# Mutating a minibinder against a putative pre-16S rRNA nuclease

Our target is a putative pre-16S rRNA nuclease from Myxococcota.

Target sequence: MRALGLDVGSKTIGVAITDEAEIAAHPLTVLARTGMVGDSAAIAALTTEYGITAIVIGMPFELSGKVGHRARRVLELMTALRSVIGDRVTWHEQDERFTTAEAQRVLIAADVSRAKRKRVIDQQAAALILQTWLDGWKRSQAAAAVNGQKPE

Starting binder sequence: NLGDISPDMILMVAMLLLPELSKVFSPEELREMFREMYRLRREGDARAMIELLKRIMKEMNERERRAAQ

Predicted structure:
Amino acid sequence: MRALGLDVGSKTIGVAITDEAEIAAHPLTVLARTGMVGDSAAIAALTTEYGITAIVIGMPFELSGKVGHRARRVLELMTALRSVIGDRVTWHEQDERFTTAEAQRVLIAADVSRAKRKRVIDQQAAALILQTWLDGWKRSQAAAAVNGQKPE
Amino acid sequence: NLGDISPDMILMVAMLLLPELSKVFSPEELREMFREMYRLRREGDARAMIELLKRIMKEMNERERRAAQ
């Protein structure tokens, strides 16, 4: 399994990728947005180039959990991506409300300055999204192995 | 409680700090730091990983202060 993580912003899409061993997420690239068609083509090209089998999209829900303006814009892009890429990948949403919390705890505990913490969080959201999803996926794999189920 | 944070999350955060660390530490220093970070990750010792990162950040800040003045 090889996954892309997407941080969909207004001007850019941050892209992260899992290593082939599925141990960690790494930054891959930042795409400048060119519109729904161009964005979809760029991401489809990455899926082919890297042999991607799963796409994880960060969902910027409001703190209440409601689907707000930002989440609707992300869902629109996801619809376009699915029309181009289809079922060649599995599709996953990662709630962004919780992706920064663990990273922030680490950064604070390590006495990283507020300015440096903000740069890491703002610039690396795709990697944080993907790693949060990957950790959950690994836990589900470990639980399945204990229960005699094969990983998917 | 810091012990419940995934070692993989801690390692990933340390890697995301590399652009900042590279301004201050030599490649040899970075290699040694990350060799130790990977060792602690294999042991699952999240607390030790965070303490190592804290020491790294303290040293980086001291070097930045000296370079500025």

Every structure and outcome here is a prediction, and none rests on a binding measurement.

## S to N at position 6, M to N at position 12

We begin with S to N at position 6, in the binder's opening loop, and M to N at position 12, in its first helix. The pair is expected to enhance affinity. M12 lies against the target's L128 and Q131. N12 keeps Q131 and adds a hydrogen bond to the target's D135, while the binder's M9 picks up L128. N6 makes no lasting contact. The new bond may help, but we cannot separate the two mutations. Both go forward into the parent sequence, our best design so far.

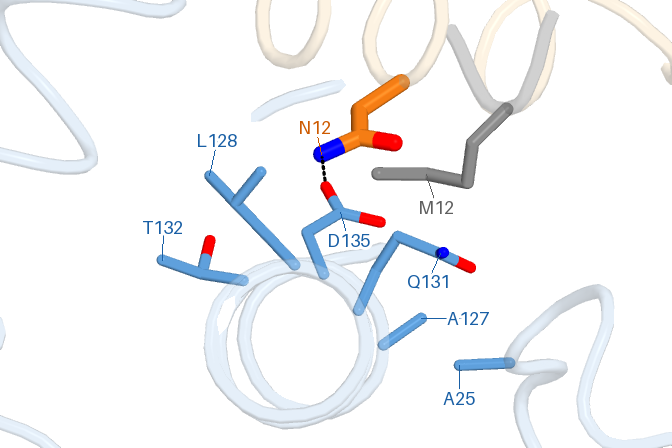
M to N at position 12, with the old side chain gray, the new one orange, and target residues, including L128, Q131 and D135, blue. Dashes in these pictures mark polar contacts in a single prediction; a bond that most other predictions lack is treated as absent in the text.

## D to N at position 8, E to Q at position 20

Next, in the first helix, come D to N at position 8 and E to Q at position 20. Predicted affinity hardly moves. N8 removes a negative charge beside the target's D135 and hydrogen-bonds to its R139, but Q20 gives up a salt bridge to its R119, and the binder's N12 loses its hydrogen bond. Gains and losses may cancel, and we keep the parent sequence.

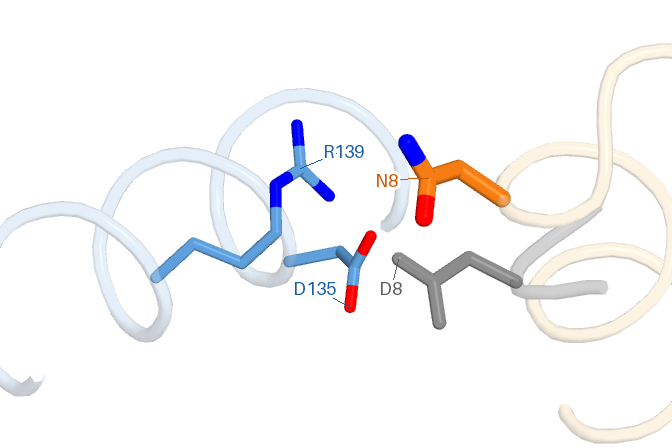
D to N at position 8, with target D135 and R139.

## I to F at position 10, M to Q at position 15, N to L at position 61

This design combines I to F at position 10 and M to Q at position 15 with, in the third helix, N to L at position 61. It is expected to bind about as well as the parent sequence, which stays. F10 covers the target's V106 just as I10 does. Positions 15 and 61 make glancing contact at most, before or after, so there may be little to gain or lose.

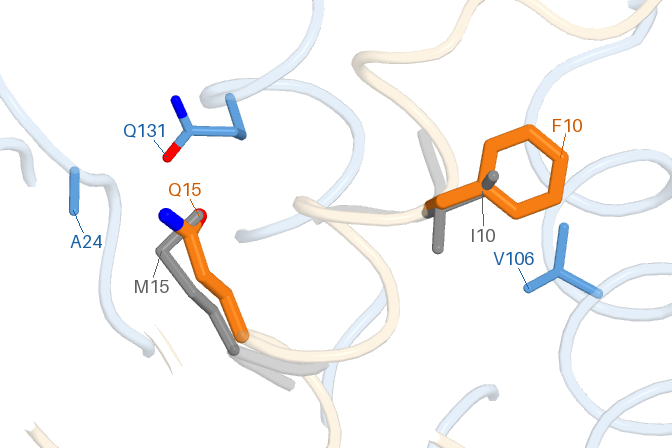
I to F at position 10 and M to Q at position 15, with target A24, V106 and Q131.

## N to R at position 12, L to M at position 16

Now take N to R at position 12 and L to M at position 16. Together they are expected neither to help nor to hurt. R12 reaches the target's L128 and T132 and forms a salt bridge with D135, but also brings positive charge near R139, which may offset the gain. M16 packs against the target's V120, Q124 and L128, as leucine does. Neither mutation is kept.

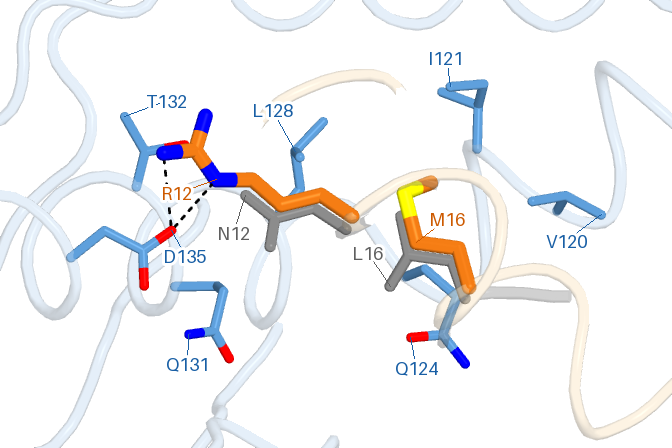
L to M at position 16 and N to R at position 12, with target residues including V120, Q124, L128 and D135.

## L to F at position 16, E to F at position 20, L to W at position 53

Here we have L to F at position 16, E to F at position 20 and, in the third helix, L to W at position 53. We expect a far weaker binder, and discard it. In the parent sequence, L16 rests on the target's V120, Q124 and L128, E20 pairs with R119, and L53 sits on A110. The mutant yields no reliable bound arrangement. Three aromatic rings may be too bulky, but we have no new contacts to test that idea.

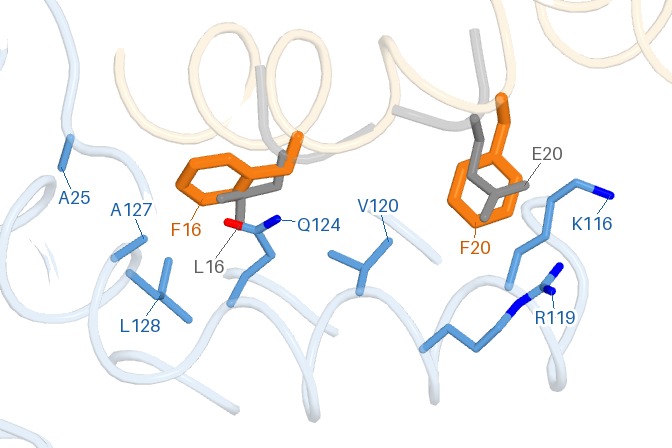
L to F at position 16 and E to F at position 20, with target residues including R119, V120, Q124 and L128.

## L to N at position 16, I to M at position 50

L to N at position 16, paired with I to M at position 50 in the third helix, is expected to reduce affinity. N16 still touches the target's Q124 and L128 but loses V120. M50 keeps the target's V106 and A109 and adds A110. The likelier cost is a short polar side chain on a largely hydrophobic patch, though the binder's opening loop also loses contacts with the target's R105. The parent sequence stands.

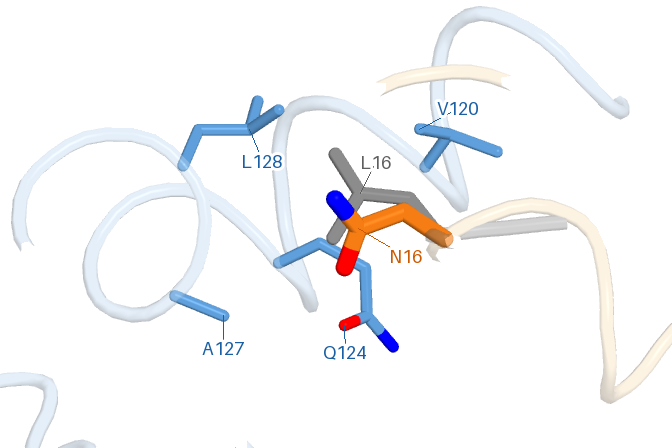
L to N at position 16, with target V120, Q124, A127 and L128.

## N to D at position 12, E to Y at position 20

With N to D at position 12 and E to Y at position 20, we expect essentially unchanged affinity. D12 replaces the hydrogen bond to the target's D135 with a like-charge encounter. Y20 trades the salt bridge to the target's R119 for packing on V120 and a hydrogen bond to Q123, which may compensate. We carry neither forward.

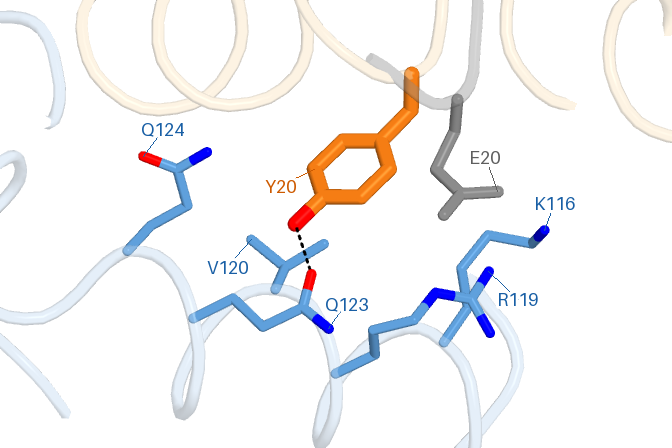
E to Y at position 20, with target residues including R119, V120 and Q123.

## M to R at position 15, L to M at position 16

Two neighbors change next: M to R at position 15 and L to M at position 16. This design is expected to be a stronger binder, and it becomes the parent sequence. M15 only grazes the target's A24, and R15 only grazes its I23 and Q131. Flexible, hydrophobic M16 retains the packing on V120, Q124 and L128, though a backbone hydrogen bond to Q124 disappears. These contacts do not explain the gain.

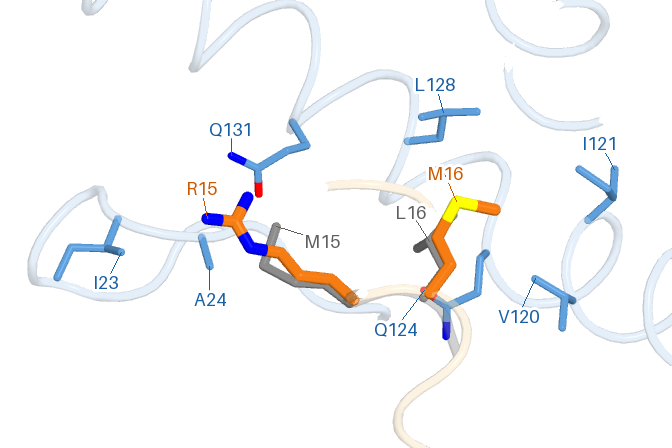
L to M at position 16 and M to R at position 15, with target residues including I23, V120, Q124, L128 and Q131.

## I to E at position 10, L to V at position 53

Consider I to E at position 10 with L to V at position 53. These mutations are expected to hurt badly. E10 stays on the target's V106 and forms a salt bridge with R105, but the binder's N1, D4 and I5 all lose that arginine. Shorter V53 no longer holds the target's A110. Both a charge against hydrophobic V106 and the missing packing could contribute, and we drop the pair.

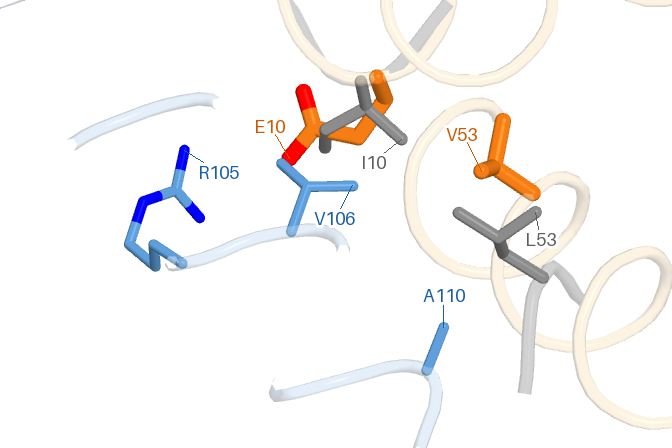
I to E at position 10 and L to V at position 53, with target R105, V106 and A110.

## R to K at position 15, L to I at position 17, L to T at position 53

For R to K at position 15, L to I at position 17 and L to T at position 53, the prediction is a weaker binder, so the parent sequence remains. Each replacement keeps its target partners: K15 brushes I23 and Q131, I17 meets L107, and T53 meets A110. The binder's N12 does lose its packing on Q131, but the contacts explain little. Isoleucine and threonine branch close to the backbone and may suit these helices less well than leucine.

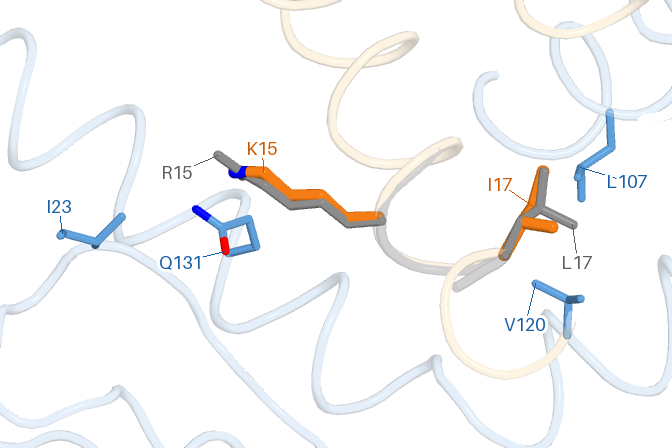
L to I at position 17 and R to K at position 15, with target I23, L107, V120 and Q131.

## I to M at position 50, M to I at position 60

In the third helix, I to M at position 50 and M to I at position 60 are expected to leave affinity about level. M50 extends from the target's A109 to V106 and A110, while shorter I60 keeps only a faint contact with its K116. The binder's opening loop also sheds contacts. The effects may balance, and neither mutation stays.

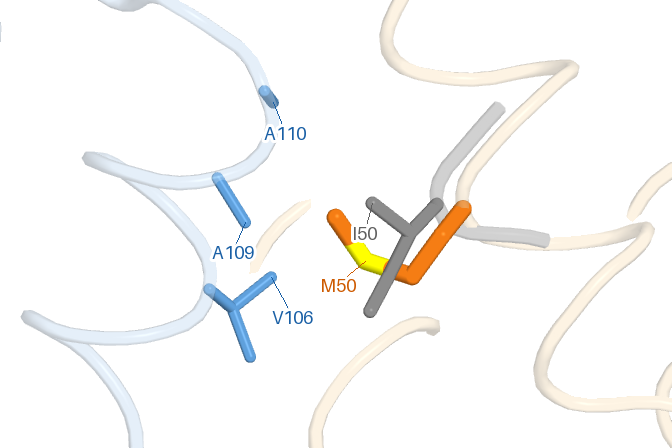
I to M at position 50, with target V106, A109 and A110.

## N to Q at position 1, K to F at position 54, N to E at position 61

We turn to N to Q at position 1, K to F at position 54 and N to E at position 61. No real change in affinity is expected. Q1 loses a backbone hydrogen bond to the target's R105, F54 lies on A110 and D111 as lysine does, and E61 remains peripheral. A new salt bridge from the binder's K58 to D111 may make up the loss. We stay with the parent sequence.

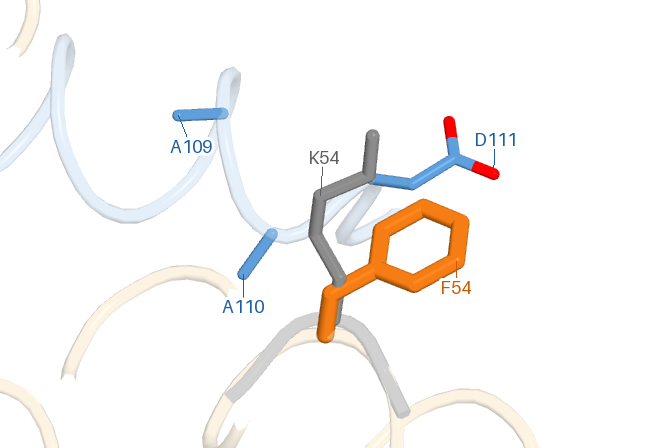
K to F at position 54, with target A109, A110 and D111.

## I to F at position 10, N to I at position 12, M to R at position 33

This design carries I to F at position 10, N to I at position 12 and, in the second helix, M to R at position 33. It is expected to enhance affinity, and all three join the parent sequence. F10 keeps the target's V106, and I12 packs on Q131 while giving up the hydrogen bond to D135, which therefore seems dispensable. Position 33 has no persistent target contact either way. Elsewhere, the binder's L2 gains the target's R105, and I50 gains A110. Better packing is plausible, but no single mutation can take the credit.

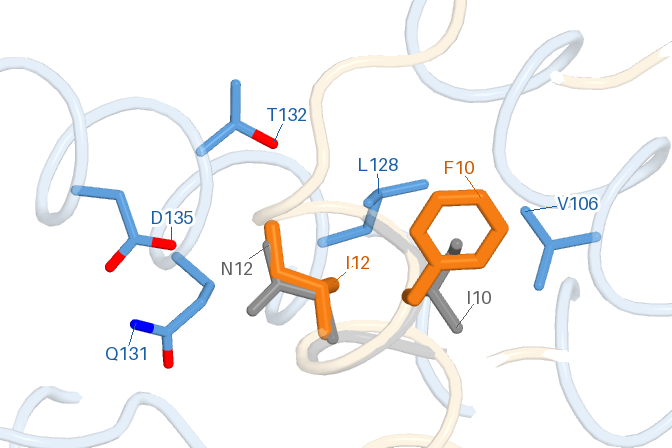
N to I at position 12 and I to F at position 10, with target residues including V106, Q131 and D135.

## D to S at position 8, M to W at position 16, L to Y at position 17

Along the first helix, D to S at position 8, M to W at position 16 and L to Y at position 17 are expected to reduce affinity sharply. S8 exchanges a salt bridge with the target's R139 for a hydrogen bond to D135. W16 gains the target's I121 and a hydrogen bond to Q124 but loses L128, and Y17 merely skims L107, where leucine packs. The rings probably fit this surface poorly. We reject the design.

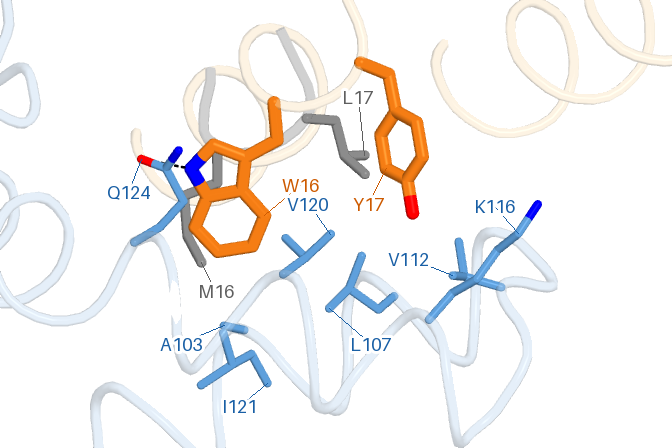
M to W at position 16 and L to Y at position 17, with target residues including L107, V120, I121 and Q124.

## D to N at position 8, I to L at position 12

Now D to N at position 8 comes with I to L at position 12. A much weaker binder is expected, and we keep neither. N8 leaves the target's D135 and R139 to hydrogen-bond with the backbone of its I23. L12 adds the target's A127 and L128 to Q131, while the binder's M9 loses T99 and L128. The helix seems to sit differently. N8 appeared earlier in a neutral design, so its effect may depend on its neighbors.

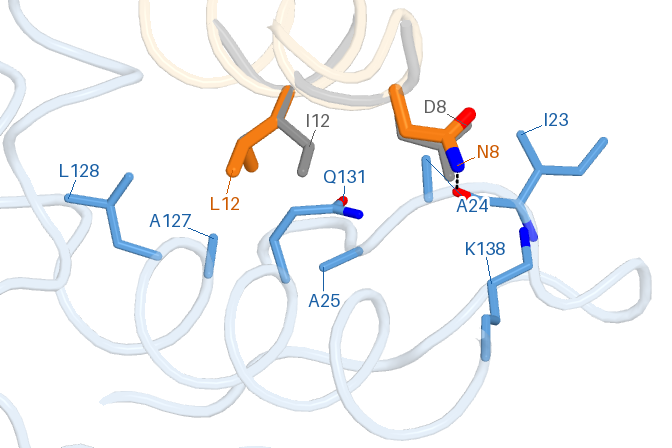
I to L at position 12 and D to N at position 8, with the old binder laid onto the new pose and target residues including I23, A127, L128 and Q131.

## I to R at position 5, V to R at position 13

Here the mutations are I to R at position 5, in the opening loop, and V to R at position 13. They are expected to hurt severely. I5 packs on the target's E102, R105 and V106, whereas R5 holds nothing steadily. V13 nestles against the target's A103, V106 and L107. R13 loses L107 and reaches to D135 for a salt bridge, and the whole binder shifts. Long, charged side chains probably cannot replace this compact hydrophobic packing, and the parent sequence is retained.

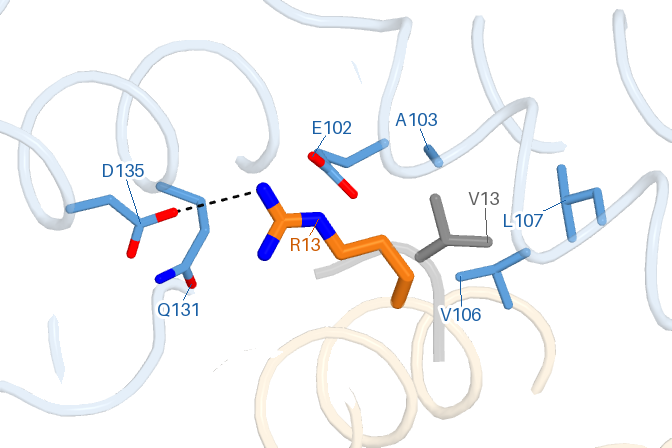
V to R at position 13, with target residues including A103, V106, L107 and D135.

## What this target wants from a binder

The best design overall carries N6, F10, I12, R15, M16 and R33, and is expected to be a far stronger binder than our starting point.

Final binder sequence: NLGDINPDMFLIVARMLLPELSKVFSPEELRERFREMYRLRREGDARAMIELLKRIMKEMNERERRAAQ

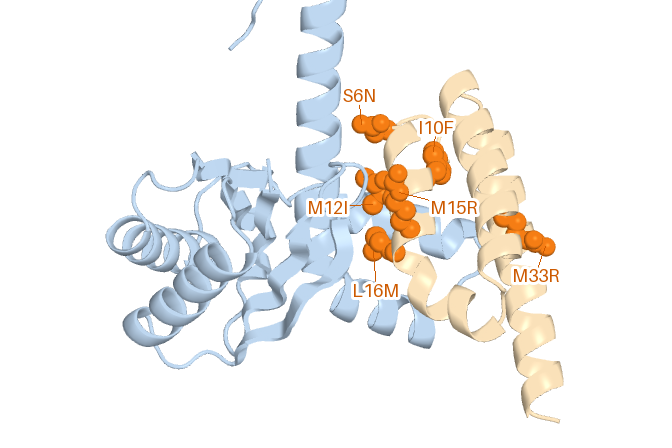
The final complex, with the target pale blue, the binder pale orange, and side chains that differ from the start as orange spheres.

The predictions favor a hydrophobic face, with the binder's I5, M9, F10, V13 and L17 covering the target's helix from T99 to L107. At binder position 16, they favor methionine or leucine against V120, Q124 and L128. The binder's I50, L53 and M57 cover the target's A109, A110 and V112, and every design replacing L17 or L53 fares worse, although always alongside other mutations.

The edges look more tolerant. Binder position 12, beside the target's Q131, accepts varied side chains depending on context, and position 20 accepts glutamine or tyrosine. In the final model, the binder's R15 hydrogen-bonds to Q131, and its D4, D8, E20 and E64 pair with the target's R105, R139, R119 and K116, respectively.

The predictions argue against aromatic rings at binder positions 16 and 17, a small polar residue at 16, and charges at 5, 10 and 13. They favor preserving the hydrophobic fit over gaining a salt bridge at its expense.